Nanobody mutations against a Trichomonas vaginalis KilA-N domain-containing protein

Target, the KilA-N domain-containing protein: MEKKLHAKDEVMKAKDKSIQKRIPRSVPKGKEKNYKYMIYTEEMENEEDRDMVMLHLVRRNNKSFYDLAKIYKSDRNWFYRENLPISMTPNEDVKQIVQDTLPQTHYDMKGCTILTFKEDLPLLKEKITEYFDNFKQVE

Starting nanobody, numbered sequentially along the chain: QVQLQESGGGLVQAGGSLRLSCAASGNISFTPLMGWYRQAPGKEREFVAGIMQGRTRGADSVKGRFTISRDNAKNTVYLQMNSLKPEDTAVYYCAARSLFTNRSYWGQGTQVTVSS

Here is the predicted structure of the unmutated complex.
């Protein structure tokens, strides 16, 4: 992972929508949309395990996401969202989605890592995408 | 750290059966993937059977003859070997995979010898 990325100010990408839109009278603390979320993959080391995959769950603010730039730009980037409020709990919610979607024999998880089968990834991505697309945002 | 201790190996005649055990201790909450490998003299170590939660996999050379199972209460994985053949003669190793490091932990191995 690259140690320091000084290249960009992600704030400039929060461009014209906020300018065109009247800012609410107050933005409650914790309602700022300055977090990024990624789920990235890691291949199993051994050939006999190639039907499985590890998913790594990470949330970063805009400033600290530079540590993940190499993974973000690679084929390991499986799921990505940005402009998330700090009030959102994506790691807990994604783990709950896995538990609600798959039989217990199809996964195991510890901390921010999920072991599952590649065959289950399309269904998981569908359910995770649905969660993020339906999340209520504060204007 | 995870420690693995195999047992149950020995000498058996062709057509016989053996049950290998692998007791796991230490920080085993990080090793959901466990399995058995074997190495015959002069050959590379090869996969025999694996288990994740309750889903099992086995090498084609042993399907129908070997069954892997796990007792979570005892933190022990078993390999039931039936219809043994001389070509099954090998040192059998228990392995566990870490979710944190994607590293394998290995036992010391147990000798299985199948005489014709």
């Amino acid at each position: 992972m690259e140690k320091k990325l000084h290249a960009k100010d992600e704030v400039m990408k929060a461009k014209d929508k906020s300018i065109q839109k009247r800012i609410p009278r107050s933005v409650p603390k914790g309602k700022e949309k300055n977090y990024k979320y990624m789920i990235y993959t890691e291949e199993m080391e051994n050939e006999e395990d190639r039907d499985m995959v590890m998913l790594h769950l990470v949330r970063r603010n805009n400033k600290s996401f530079y540590d993940l730039a190499k993974i973000y730009k690679s084929d390991r980037n499986w799921f990505y969202r940005e402009n998330l409020p700090i009030s959102m709990t994506p790691n807990e919610d994604v783990k709950q989605i896995v538990q609600d979607t798959l039989p217990q024999t199809h996964y195991d998880m510890k901390g921010c890592t999920i072991l599952t089968f590649k065959e289950d990834l399309p269904l998981l991505k569908e359910k995770i995408t649905e969660y993020f697309d339906n999340f209520k945002q504060v204007e | 750290q995870v420690q693995l201790q195999e047992s149950g190996g020995g000498l058996v005649q062709a057509g016989g059966s053996l049950r290998l055990s692998c007791a796991a201790s230490g920080n085993i909450s990080f090793t959901p993937l466990m399995g058995w490998y074997r190495q015959a003299p002069g050959k590379e170590r090869e996969f025999v059977a694996g288990i994740m939660q309750g889903r099992t996999r086995g090498a084609d050379s042993v399907k129908g003859r070997f069954t892997i199972s796990r007792d979570n209460a005892k933190n022990t994985v078993y390999l039931q070997m039936n219809s043994l053949k001389p070509e099954d003669t090998a040192v059998y190793y228990c392995a566990a995979r870490s979710l944190f490091t994607n590293r394998s932990y290995w036992g010391q191995g147990t000798q299985v010898t199948v005489s014709s």

All structures and effects on binding described here come from a model's predictions, and none has been measured.

1. How does the binder fare with S to D at position 29 and L to P at position 33, both in CDR1? Result: The pair is disfavored by the calculation, so the starting design remains the reference. Binder S29 grazes target K110, and L33 rests against target M52. The candidate cannot be placed reliably on the target, and neither mutation can be blamed separately.

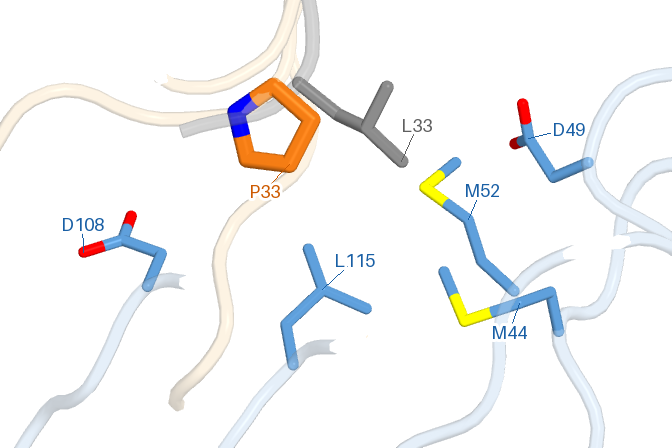
L to P at position 33 near target M44, D49, M52, D108 and L115, with the old side chain gray, the new one orange and target residues blue. Throughout, dashed lines are the polar contacts of just the one model drawn; the text counts only contacts that most of the models share.

2. What follows from N to R at position 102, in CDR3? Result: The calculation favors this candidate, which becomes the reference. Binder N102 hydrogen-bonds to the backbone of target E43 and lies against target M54. Arginine instead forms a salt bridge with target E42, while binder R55 gains a hydrogen bond to target H106. A long, positive side chain seems to suit this acidic stretch.

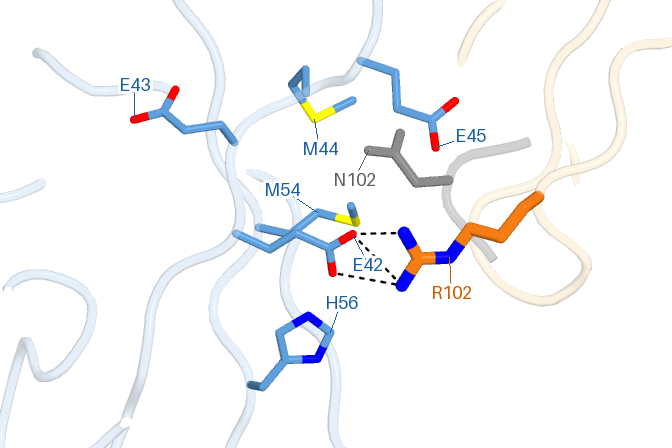
N to R at position 102, with target E42, E43, M44, E45, M54 and H56.

3. What is the effect of L to F at position 99, in CDR3? Result: The calculation is about neutral, and the reference keeps L99. Leucine contacts target M54 and L115, and phenylalanine adds target D108 and T113. The site appears to accept either hydrophobic side chain, with no evident benefit from the wider contact.

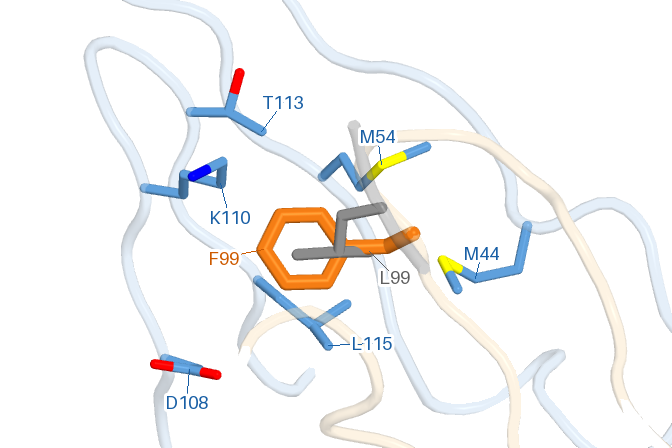
L to F at position 99, among target M44, M54, D108, K110, T113 and L115.

4. How does P to V at position 32, in CDR1, compare? Result: It is disfavored. Proline sits against target D108 and L115, whereas valine finds no consistent partner. Binder F30 also loses target K110, and binder L33 loses target M52 and L115. New contacts from binder T31, L99 and F100 apparently do not compensate.

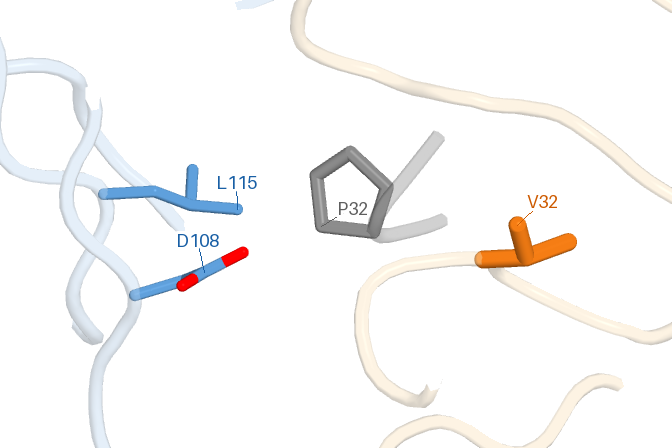
P to V at position 32, beside target D108 and L115.

5. What happens with R to D at position 55, in CDR2? Result: The calculation strongly disfavors it. Binder R55 lies along target T105, H106 and F117, hydrogen-bonds to H106 and forms a salt bridge with target E119. No dependable pose emerges for the candidate. Aspartate is probably too short for that packing, and its negative charge may repel E119.

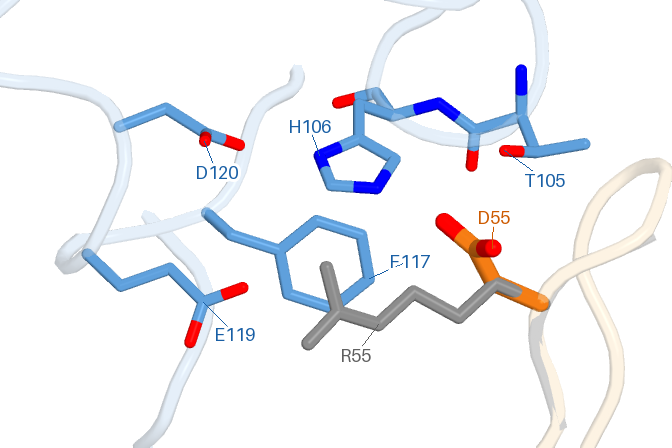
R to D at position 55, laid onto the reference pose, with target T105, H106, F117, E119 and D120.

6. What does R to G at position 102 do? Result: This candidate is heavily disfavored, and R102 stays. Glycine has no side chain to continue the salt bridge with target E42, and the binder's placement becomes uncertain. Both the lost charge and a more flexible CDR3 could contribute.

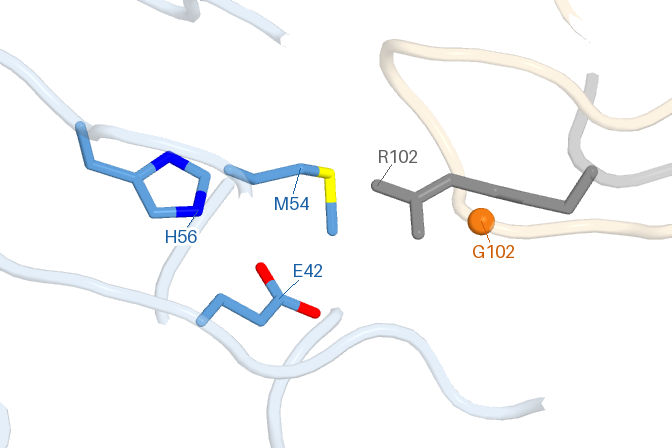
R to G at position 102, near target E42, M54 and H56.

7. How does P to N at position 32 fare? Result: Favored by the calculation, N32 joins R102 in the reference. Asparagine only brushes target D108 and L115, which proline lay against. Elsewhere, binder Q53, R57 and L99 gain contact with target D108, F117 and M52, respectively, while binder F30, L33 and M52 lose some packing. The local contacts do not explain the gain, although a polar amide may suit the surroundings of target D108 better than proline or valine does.

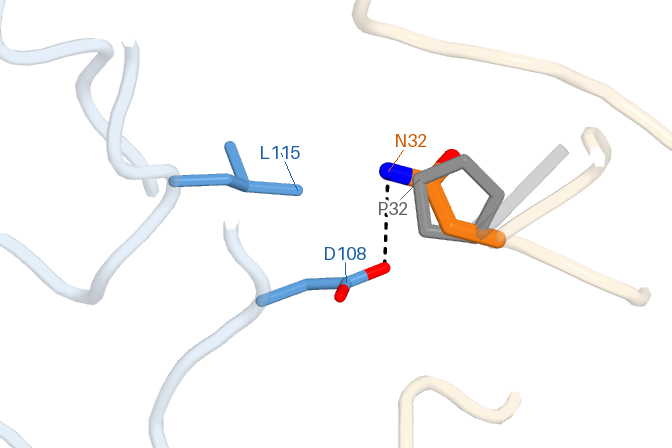
P to N at position 32, beside target D108 and L115.

8. What comes of combining R to W at position 55 with R to Y at position 102? Result: The combination is disfavored by a wide margin. In the reference, binder R55 pairs with target E119, and binder R102 with target E42 and E45. Neutral aromatic rings cannot make these salt bridges, which may be why the model finds no convincing pose. Each mutation's share of the loss is unknown.

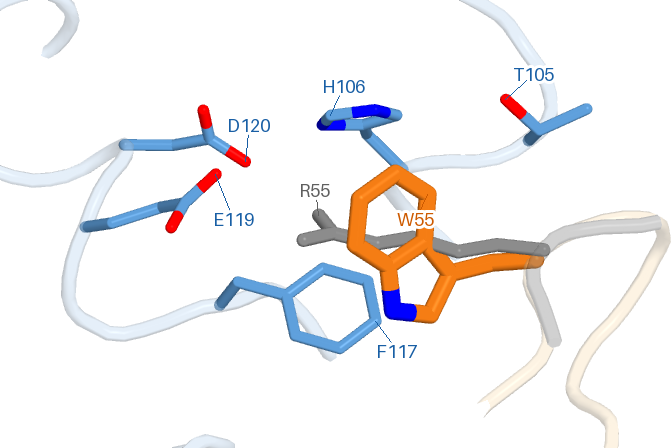
R to W at position 55, with target T105, H106, F117, E119 and D120.

9. What is the outcome of R to N at position 57, in CDR2? Result: It is strongly disfavored. Asparagine keeps the hydrogen bond to the backbone of target E48 but gives up salt bridges with target D49 and D51 and contact with target F117. Binder R55 also loses its hold on target T105 and H106. Removing a positive charge beside this acidic loop is a likely cost in this reference.

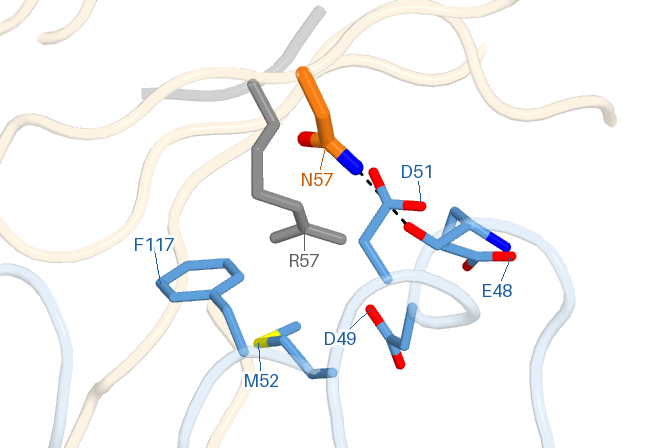
R to N at position 57, near target E48, D49, D51, M52 and F117.

10. How does the design respond to G to T at position 54, in CDR2? Result: The calculation disfavors it sharply. Glycine scarcely reaches target T105, and threonine settles against it. However, binder Q53 loses its hydrogen bond and packing with target D108, and binder R55 loses T105. The branched side chain may crowd its neighbors or alter a turn that glycine permits.

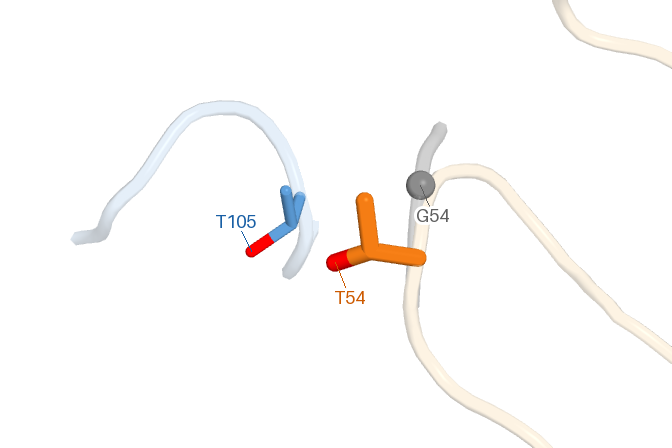
G to T at position 54, next to target T105.

11. What about F to M at position 100, in CDR3? Result: Methionine is heavily disfavored. Binder F100 spreads across target M54, D108, M109, K110, T113 and L115, all in strands, and methionine retains only K110. Binder R55 also parts from target T105 and H106. A broad, rigid ring seems to cover this surface in a way a thin, flexible chain cannot.

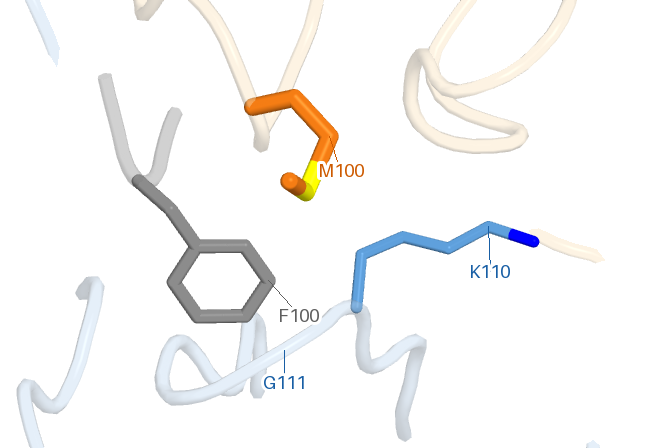
F to M at position 100, with the old binder laid onto the new pose near target K110 and G111.

12. What happens when M to F at position 52 accompanies R to N at position 57, both in CDR2? Result: The calculation favors the pair, and both enter the reference. Binder F52 keeps methionine's contacts with target Y107, L115 and F117 and adds D108. Binder Q53 trades its contacts with target D108 for a hydrogen bond to the backbone of Y107. Binder N57 again keeps only the bond to the backbone of target E48. Because N57 alone is strongly disfavored against the same reference, the turnaround points to F52, whose ring plausibly fits this largely hydrophobic patch better. F52 with R57 retained is untested.

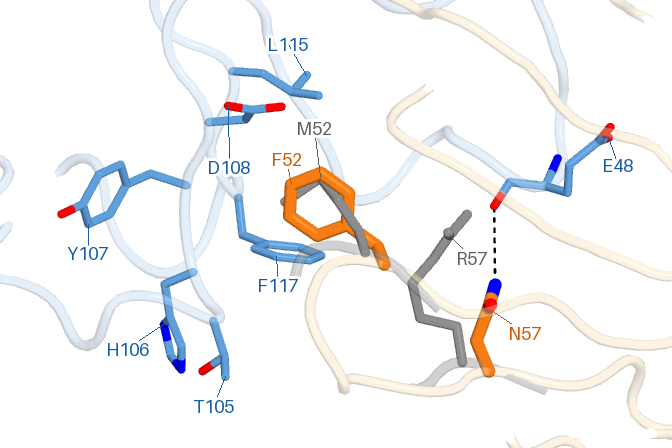
M to F at position 52 and R to N at position 57, with target E48, T105, H106, Y107, D108, L115 and F117.

13. How does Q to S at position 53, in CDR2, compare? Result: The candidate is disfavored. Both side chains touch target T105, but serine lacks glutamine's hydrogen bond to the backbone of target Y107, probably because it is too short to reach.

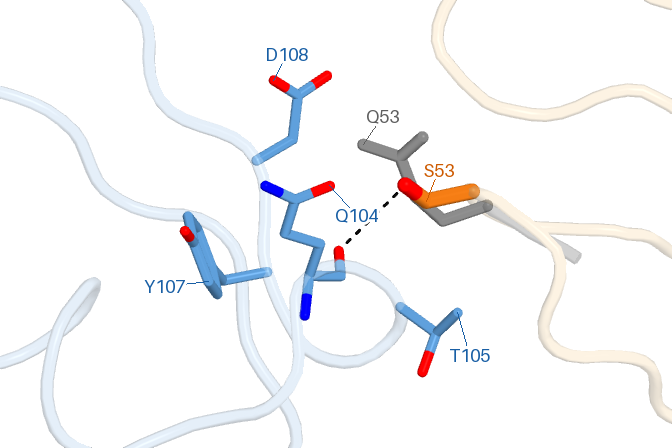
Q to S at position 53, near target Q104, T105, Y107 and D108.

14. What does F to M at position 100 do now that the binder carries F52 and N57? Result: Once more, the calculation strongly disfavors it. F100 covers the same target strands, including M54, M109 and L115, while the candidate has no trustworthy pose. A large loss in both settings supports the importance of the ring.

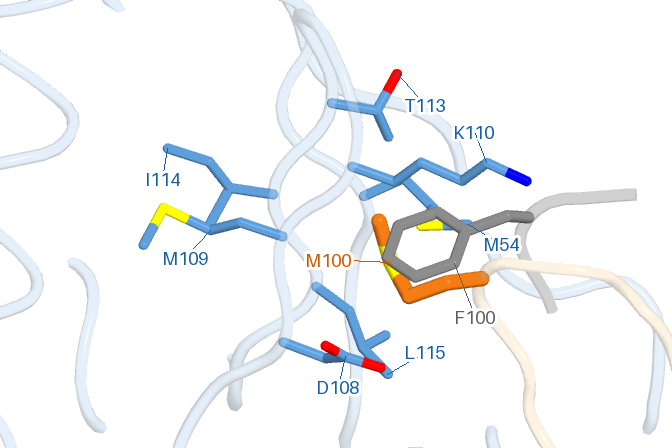
F to M at position 100, among target M54, D108, M109, K110, T113, I114 and L115.

15. How do Q to S at position 53 and G to T at position 54 fare together? Result: They are disfavored by a large margin. Binder S53 still touches target T105 but makes no bond to target Y107. Binder T54 skims T105, where glycine had no stable contact. Binder R55 loses packing with target T105 and H106, and binder L99 with target D49. The drop exceeds that for S53 alone, suggesting that threonine adds its own cost.

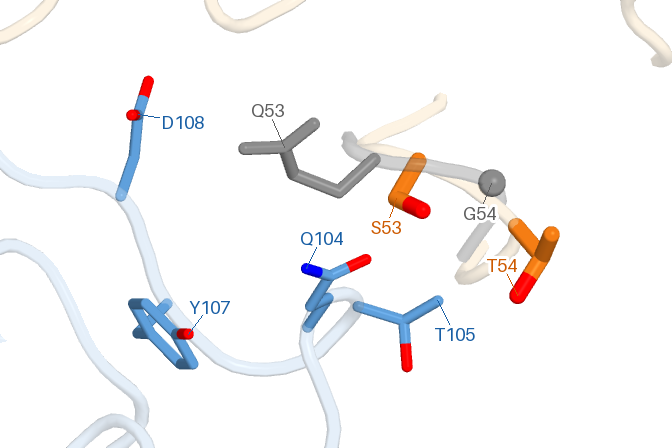
Q to S at position 53 and G to T at position 54, with target Q104, T105, Y107 and D108.

16. What follows from L to F at position 33 together with G to T at position 54? Result: The calculation disfavors this candidate, and the reference stands. Either residue at binder position 33 only grazes target D49. Threonine gains contact with target T105, while binder R55 loses T105 and H106. This echoes the other T54 candidates, although the two mutations are not separated here.

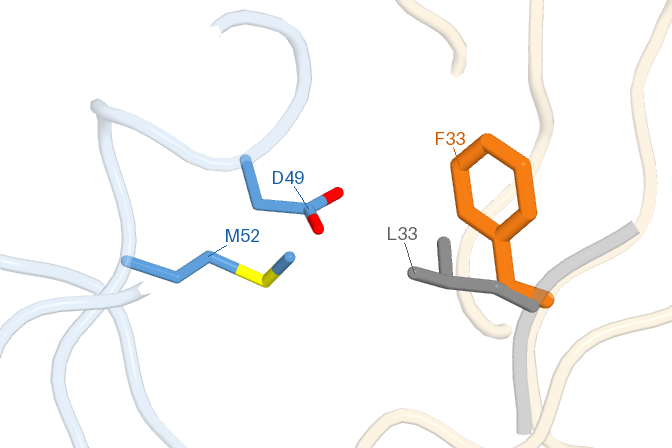
L to F at position 33, beside target D49 and M52.

The best design overall is candidate 12, which carries P to N at position 32, M to F at position 52, R to N at position 57 and N to R at position 102. The calculation strongly favors it over the start, with moderate confidence in the predicted interface.

Final sequence: QVQLQESGGGLVQAGGSLRLSCAASGNISFTNLMGWYRQAPGKEREFVAGIFQGRTNGADSVKGRFTISRDNAKNTVYLQMNSLKPEDTAVYYCAARSLFTRRSYWGQGTQVTVSS

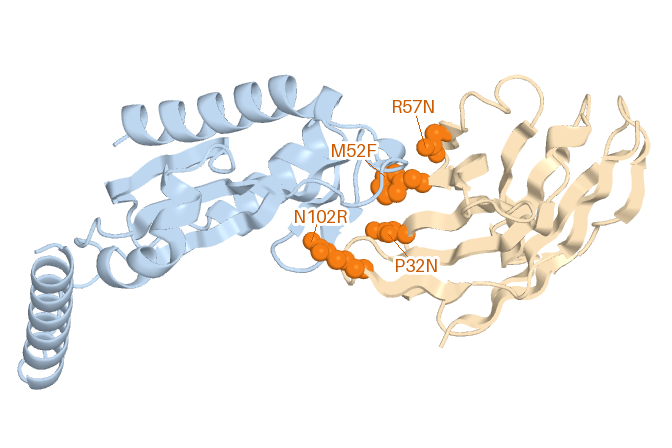
The whole final complex, with the target pale blue, the binder pale orange and side chains that differ from the start as orange spheres.

What does this target want from a binder? The predictions favor aromatic rings against its strands: binder F100 over target M54, M109 and L115, and binder F52 over target L115, F117 and nearby Y107. Binder position 99 accepts leucine or phenylalanine. They also favor arginine facing acidic target residues, with binder R55 at E119 and binder R102 at E42 and E45.

Amides are preferred at binder positions 32 and 53, which in the final model hydrogen-bond to target D108 and the backbone of target Y107, respectively. Binder Y37 and F47 meet target E48, and binder R97 pairs with target D49, though no candidate tests those positions.

The predictions argue against removing the positive charge at binder position 55 or 102, and against valine at 32, serine at 53, methionine at 100 or threonine in place of glycine at 54. Giving up R57 for asparagine is favored only in the company of F52.